The target is a carrier domain-containing protein from Actinomycetes.

Target sequence: MSTQQSIIDHIAEAWLDGDADGLDAQVPLAELNIVDSAEIFSLVHYLQDRFRITVPLREIAPANFRDVEAIAALVERLRGEKEGAR

Starting antibody Fv, numbered sequentially along each chain: VH: EVQLVQSGAEVKKPGASVKVSCKASGYTFTNGYIHWVRQAPGQGLEWIGGINPDEGYTKYRQKFQGRVTMTADTSTSTVYMELSSLRSEDTAVYYCARADHIVGPDSAGVTVDVWGQGTLVTVSS VL: DVQVTQSPSSLSASVGDRVTITCRSSQSLLRSSFRNLLSWYLHKPGKAPQLLIYEASNRESGVPDRFSGSGSGTDFTLTISSLQPEDFATYYCMQKLRREFTFGQGTKVEIK

A model of the two together, with the target as the first chain:
């Protein structure tokens, strides 16, 4: 399962009663009231646990959480940093 | 043949707790989301909260936050709602209801389609 | 929170009448997939609520075809084309944009 698909599935299961219809990686999450600002912190917890990463507070920013595509890109970048891609 | 069967009526005193059960049958329990809705005498329908029985995710209406706990037991296909610190205004019929979590090849509506028979909870001195 | 408001709060009608109930939402219920996440329920005392219409216009299985739903976005209508004696009940609209949902205040339909 791709990083994007894992995140889509989580959003649907956590906040939409599994209703993922119309939820692709480019749908604006906050703009369309799919995930609200308080729920971003719960999503961060999921990302850290599921992908075994740490999301620094500075990374919790609107651009990184605009859509699933942006969130997945953040995850992949942080996974590279954790794995010692120094 | 999808059914939700709730536990029987309860009479409680103010300050007590009540735990209402909702046993599901006729579908894969972890595919449906269970919500609780109540109707107090002379009032409309009021959502209390819901639970994803597969992963245990819960959401409660703010006014119930801190007084309500929803749990699921997948081995018995049963959801429980516990409401604590009961007051007289908590007297109501409590319903469990299923939101259909099914994704079909053409569409996946999520619809609250099946309801339990209701459980009267009476809170009186 | 998304609020839904029904009109009227009650009405009286005769058997055979066309009855119209409206529901207005404080924000759009149109999902990006163009589904309108509004449902209509019938509720009689001592019985569980019964789903009539889901996604604004889809009739639930077993619901008579005299019941129809229409509308999009913020304004929705339930129509009963020819009121029958068994249609004496309270009707609720319900929004479910997300897993939390809210009901309208209800419309009591009384038969004259």
């Amino acid at each position: 399962m791709s990083t994007q698909q894992s995140i889509i599935d989580h959003i649907a299961e956590a906040w939409l009663d599994g209703d993922a219809d119309g939820l692709d990686a480019q749908v604006p999450l906050a703009e369309l009231n799919i995930v609200d600002s308080a729920e971003i912190f719960s999503l961060v917890h999921y990302l850290q646990d599921r992908f075994r990463i740490t999301v620094p507070l500075r990374e919790i920013a609107p651009a990184n959480f605009r859509d699933v595509e942006a969130i997945a890109a953040l995850v992949e970048r942080l996974r590279g940093e954790k794995e010692g891609a120094r | 043949e999808v059914q939700l069967v709730q536990s029987g009526a309860e009479v409680k005193k103010p300050g007590a707790s009540v735990k209402v059960s909702c046993k599901a049958s006729g579908y894969t329990f972890t595919n449906g989301y269970i919500h609780w809705v109540r109707q107090a005498p002379g009032q409309g329908l009021e959502w209390i909260g819901g639970i994803n029985p597969d992963e245990g995710y819960t959401k409660y209406r703010q006014k119930f936050q801190g007084r309500v706990t929803m749990t699921a037991d997948t081995s018995t296909s049963t959801v429980y709602m516990e409401l604590s610190s009961l007051r007289s205004e908590d007297t109501a019929v409590y319903y469990c209801a299923r939101a259909d979590h099914i994704v079909g090849p053409d569409s996946a509506g999520v619809t609250v389609d099946v309801w339990g028979q209701g459980t009267l909870v009476t809170v009186s001195s | 929170d998304v609020q839904v408001t029904q009109s009227p709060s009650s009405l009286s009608a005769s058997v055979g009448d066309r009855v119209t109930i409206t529901c207005r939402s404080s924000q759009s219920l149109l999902r990006s997939s163009f589904r309108n996440l509004l449902s209509w329920y019938l509720h009689k005392p001592g019985k569980a609520p019964q789903l009539l219409i889901y996604e604004a216009s889809n009739r639930e299985s077993g619901v008579p075809d005299r019941f129809s739903g229409s509308g999009s976005g913020t304004d929705f209508t339930l129509t009963i084309s020819s009121l029958q004696p068994e249609d004496f009940a309270t009707y609720y609209c319900m929004q479910k944009l997300r897993r939390e949902f809210t009901f309208g205040q209800g419309t009591k339909v009384e038969i004259k």

All structures, gains and losses described here are computed, not measured.

The first variant is L:R99W (L: marks the binder's light chain and H: its heavy chain; target residues have no prefix). In CDR-L3, L:R99 hydrogen-bonds to the A14 backbone, pairs backbone to backbone with W15, and rests against W15 and D17. If tryptophan is introduced, is binding predicted to drop?

Prediction: Yes, it is predicted to drop. The variant cannot be placed reliably on the target. Tryptophan lacks arginine's positive charge, which probably suits the acidic D17.

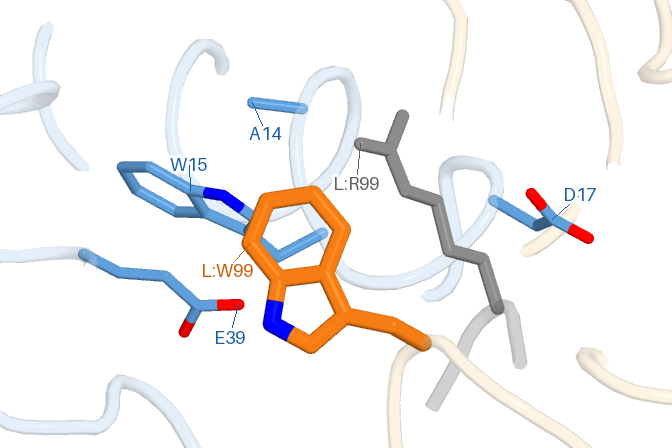
L:R99W overlaid on the earlier pose, with the old side chain gray, the new one orange, and target residues A14, W15, D17 and E39 blue. Each close-up shows one of several predicted models, with close polar atoms joined by dashes; the description keeps to bonds found in a majority of the models.

L:R99N puts asparagine in place of the same arginine beside A14, W15 and D17. Is it predicted to strengthen or weaken binding?

Prediction: It is expected to weaken binding greatly, and its contacts are uncertain. Asparagine can form hydrogen bonds, but it is neutral and may be too short to reach arginine's partners.

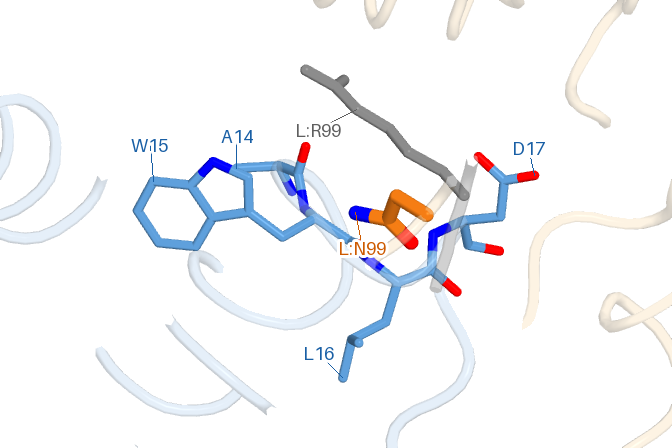
L:R99N on the earlier pose, with A14, W15, L16 and D17.

H:A108Y enlarges a CDR-H3 alanine that only grazes D19 and D21. Is this variant modelled to bind more tightly or more loosely than the best design so far?

Prediction: Much more loosely. No dependable pose emerges, but a bulky ring may not fit so close to this target loop.

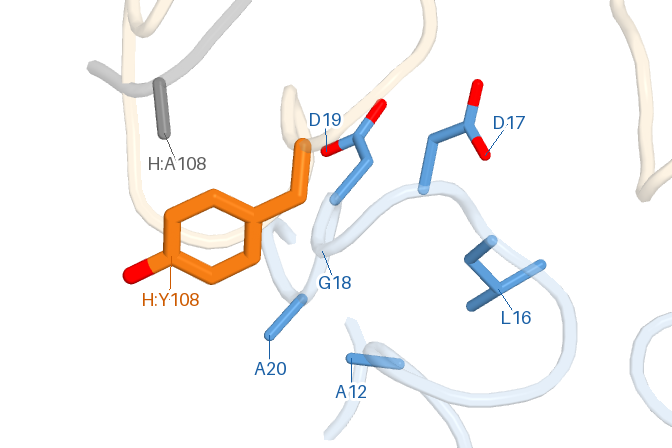
H:A108Y on the earlier pose, with A12 and the stretch from L16 to A20.

In CDR-H2, H:K59 forms a salt bridge with E39. Would H:K59H be expected to mature affinity?

Prediction: No, it erodes predicted affinity. Histidine's placement is unresolved, but being shorter and mostly uncharged, it probably cannot keep the salt bridge.

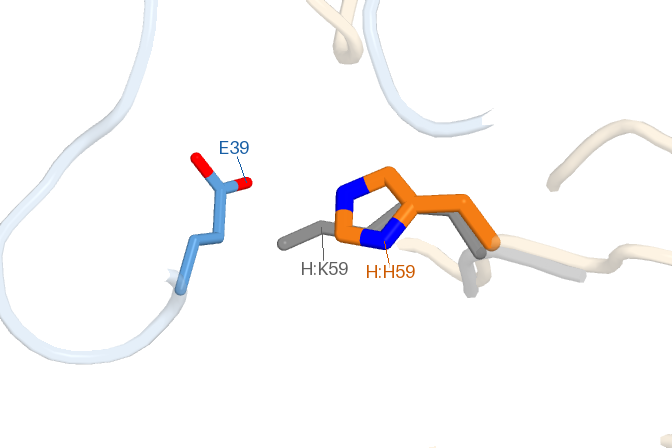
H:K59H on the earlier pose, with E39.

L:R99V swaps the arginine contacting A14, W15 and D17 for a small, branched hydrophobe. Is the variant predicted to hold on as well as before?

Prediction: No, its computed hold is weaker, with no clear binding geometry. Tryptophan, asparagine and valine all fall short, suggesting that arginine's reach and charge matter together.

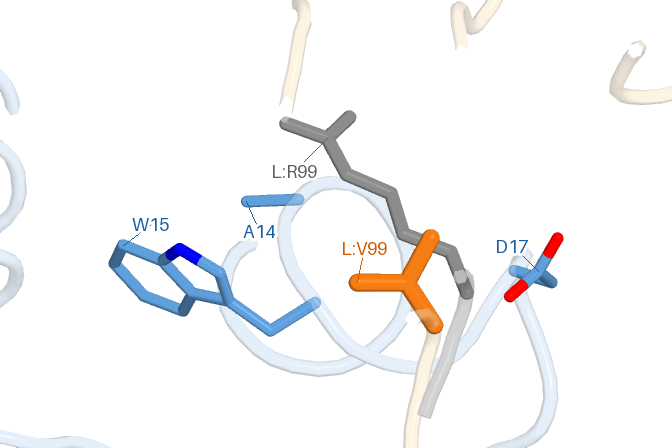
L:R99V with A14, W15 and D17.

In CDR-H3, H:A99 lightly brushes D17. Suppose H:A99S is introduced: is binding predicted to drop?

Prediction: Yes, it is predicted to drop sharply. Serine's hydroxyl might be costly to bury here, but without a trustworthy pose, the contacts do not explain so large a loss.

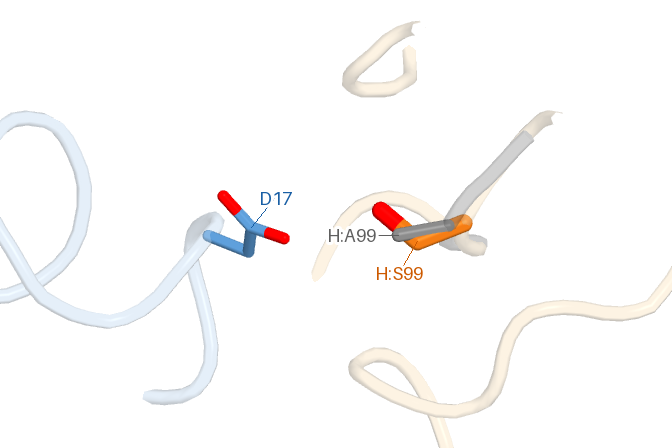
H:A99S on the earlier pose, with D17.

In CDR-L1, L:S33 lies against D21 and hydrogen-bonds to it. Is L:S33Y predicted to strengthen or weaken binding?

Prediction: It is predicted to weaken it. The new contacts cannot be assigned. Tyrosine keeps a hydroxyl but carries it much farther from the backbone, probably too far for the same bond.

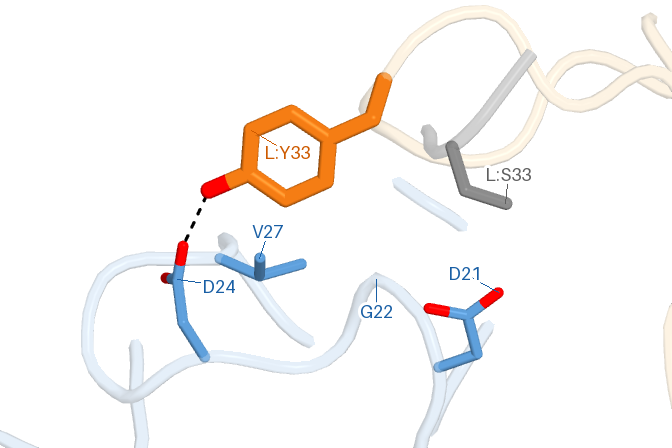
L:S33Y with D21, G22, D24 and V27.

H:H101I replaces a CDR-H3 histidine in marginal contact with G18. Should we expect tighter or looser binding than with the best design so far?

Prediction: Far looser, and the model settles on no reliable arrangement. The faint original contact does not account for this, though histidine may help shape its own loop.

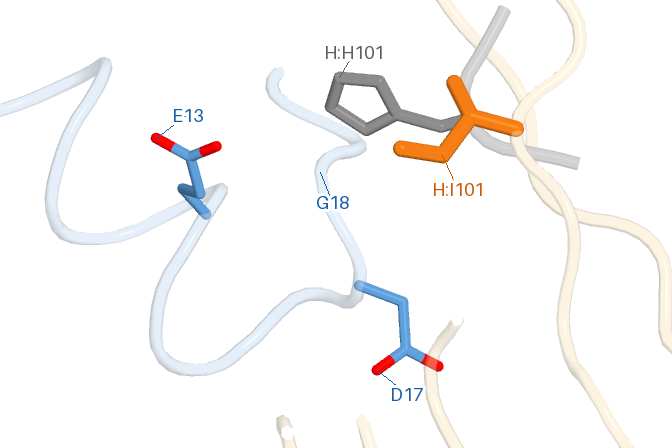
H:H101I with E13, D17 and G18.

In CDR-L1, L:R35 forms salt bridges with D19 and D21 and leans on D21. Would L:R35F be predicted to mature affinity?

Prediction: No, computed affinity falls steeply. The pose is uncertain, but phenylalanine cannot form salt bridges, which likely leaves these aspartates short of a partner.

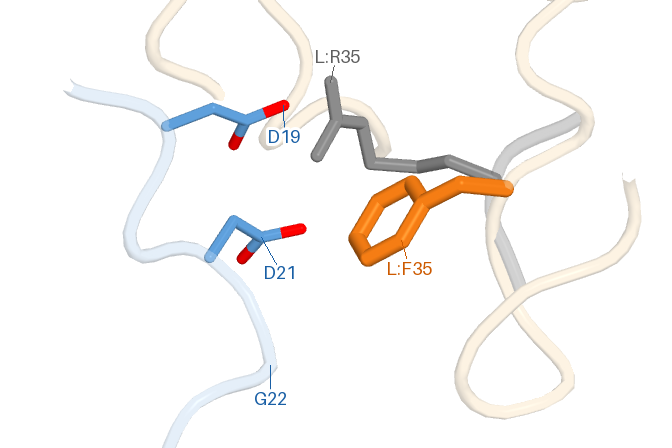
L:R35F on the earlier pose, with D19, D21 and G22.

In CDR-L3, L:R98 touches L16 and forms salt bridges with D36 and E39. Is L:R98L expected to hold the target as well as before?

Prediction: Yes, and better still, so L:R98L is carried forward. The pose shifts, and leucine settles against L32 and I34. H:Y33 gains a hydrogen bond to the G18 backbone, H:K59 gains one to the W15 backbone, and H:Y57 trades contact with E13 for W15. The hydrogen bond from H:N52 to E13 and the salt bridge from H:K59 to E39 are lost. Hydrophobic packing and the new fit appear to outweigh the lost charge pairs.

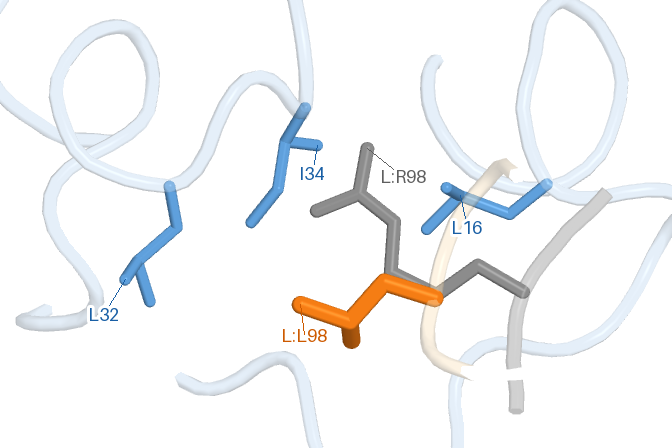
L:R98L with L16, L32 and I34, the old binder overlaid on the new pose.

In CDR-H3, H:V110 sits against D19. If H:V110Y is added, is binding predicted to drop?

Prediction: Yes, the predicted drop is large. The variant has no well-defined pose, and tyrosine may crowd a space that compact valine fits.

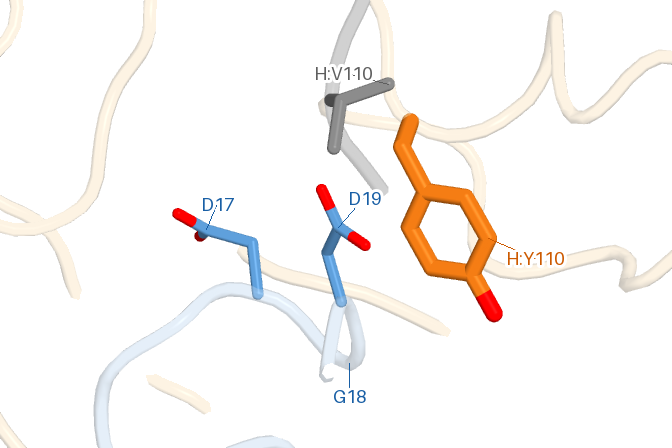
H:V110Y on the earlier pose, with D17, G18 and D19.

In the best design so far, L:E100 of CDR-L3 hydrogen-bonds to N33. Is L:E100P predicted to strengthen or weaken binding?

Prediction: It is predicted to strengthen it, and the change is kept alongside L:R98L. Proline hardly meets N33, but the neighbouring L:R99 backbone now hydrogen-bonds to that residue. H:Y33 loses its bond to G18, while L:K96 and L:L98 lose their packing with D17 and I34, respectively. Proline may hold the loop in a useful shape, and removing a negative charge near an acidic surface may also help.

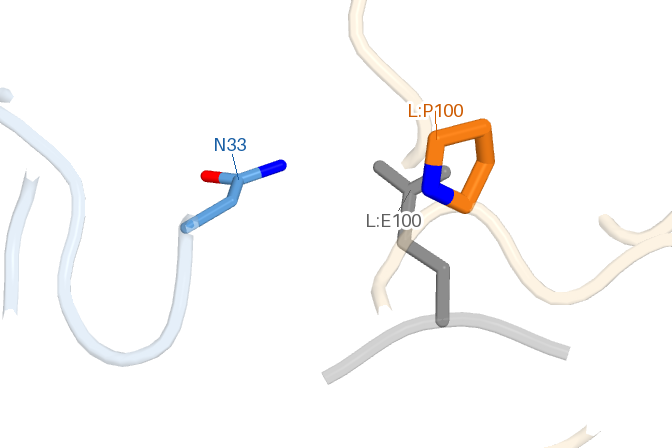
L:E100P with N33, the old binder overlaid on the new pose.

In CDR-L1, L:F34 makes no lasting contact with the target. Would L:F34G be expected to mature affinity?

Prediction: Yes, predicted affinity rises, and the change joins L:R98L/L:E100P. Glycine makes no lasting contact either, but L:R31 now rests on G22. The benefit is probably indirect, perhaps because losing the ring or freeing the backbone lets the loop sit better.

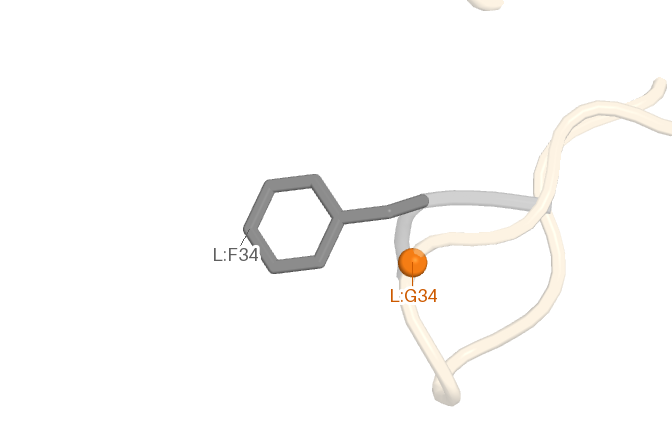
L:F34G, with no target residue near enough to draw.

L:R35N replaces the CDR-L1 arginine that still pairs with D19 and D21. Is modelled binding tighter or looser than for the best design so far?

Prediction: Much looser. Asparagine has no consistent contact with the target. L:R31 gains a salt bridge with D19 and leaves G22, which apparently cannot make up for the missing arginine.

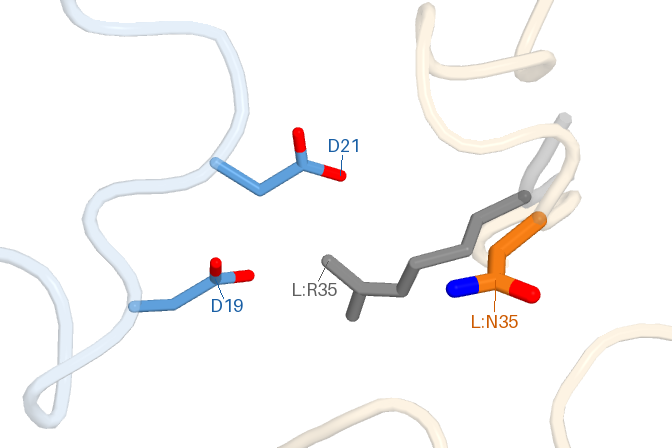
L:R35N with D19 and D21.

L:R35Y puts tyrosine in place of that same partner of D19 and D21. Is the variant predicted to keep its hold?

Prediction: No, its computed hold is far weaker. Tyrosine does not engage the target steadily. H:K59 packs against W15 instead of N33 and E39, and H:A99 loses its packing with D17. Phenylalanine, asparagine and tyrosine all fare badly here, pointing to a need for positive charge.

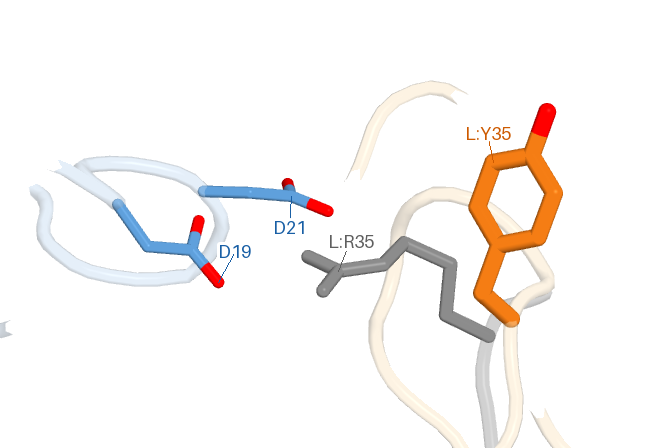
L:R35Y with D19 and D21.

In CDR-L1, L:S33 still hydrogen-bonds to D21. Assume L:S33H is introduced: is binding predicted to drop?

Prediction: Yes, it is predicted to drop greatly. Histidine only skims D21. Elsewhere, H:Y57 loses its packing with S42, and the hydrogen bonds from the H:T58 backbone to W15 and from H:K59 to N33 disappear. As with tyrosine, a ring seems unable to reproduce serine's short-range bond.

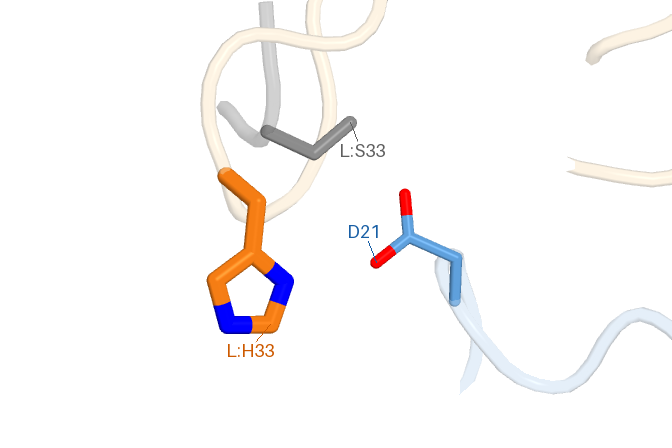
L:S33H with D21.

The best design overall is L:F34G/L:R98L/L:E100P. It is predicted to bind far better than the start, and its interface is modelled with confidence.

Final sequences: VH: EVQLVQSGAEVKKPGASVKVSCKASGYTFTNGYIHWVRQAPGQGLEWIGGINPDEGYTKYRQKFQGRVTMTADTSTSTVYMELSSLRSEDTAVYYCARADHIVGPDSAGVTVDVWGQGTLVTVSS VL: DVQVTQSPSSLSASVGDRVTITCRSSQSLLRSSGRNLLSWYLHKPGKAPQLLIYEASNRESGVPDRFSGSGSGTDFTLTISSLQPEDFATYYCMQKLLRPFTFGQGTKVEIK

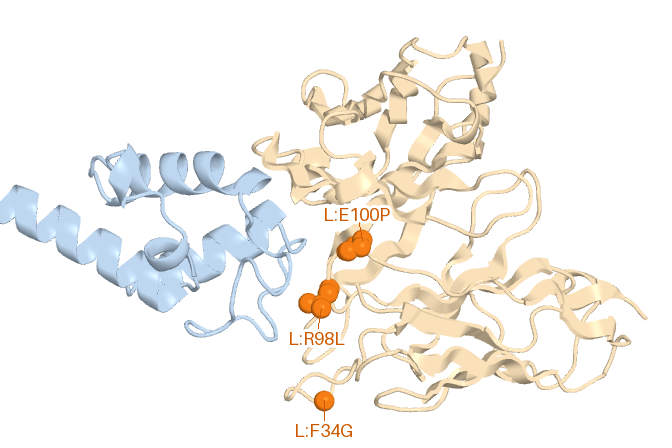
The final complex, with the target pale blue, the binder pale orange, and side chains that differ from the start as orange spheres.

The predictions favor a binder that meets the target's acidic loop with long, positive side chains: L:R35 for D19 and D21, L:R99 for D17, and the untested L:K96 for D19. Nearby they favor compact residues, with a small hydrogen-bond donor at L:S33 and nonpolar side chains at H:A99, H:A108 and H:V110. Lysine suits H:K59, which in the final model bonds to N33 and again pairs with E39. H:Y33 and H:N52 at E13, H:H35 at D17, and H:Y57 against H10, A14, W15 and S42 also support the interface, though no variant tests them.

Positive charge is not preferred everywhere. The predictions favor hydrophobic L:L98 against L32, along with L:P100 and L:G34, which probably act through loop shape. They argue against neutralizing L:R35, L:R99 or H:K59, crowding the acidic loop with rings, adding a hydroxyl at H:A99, or assuming that a residue with little target contact, such as H:H101, is free to change.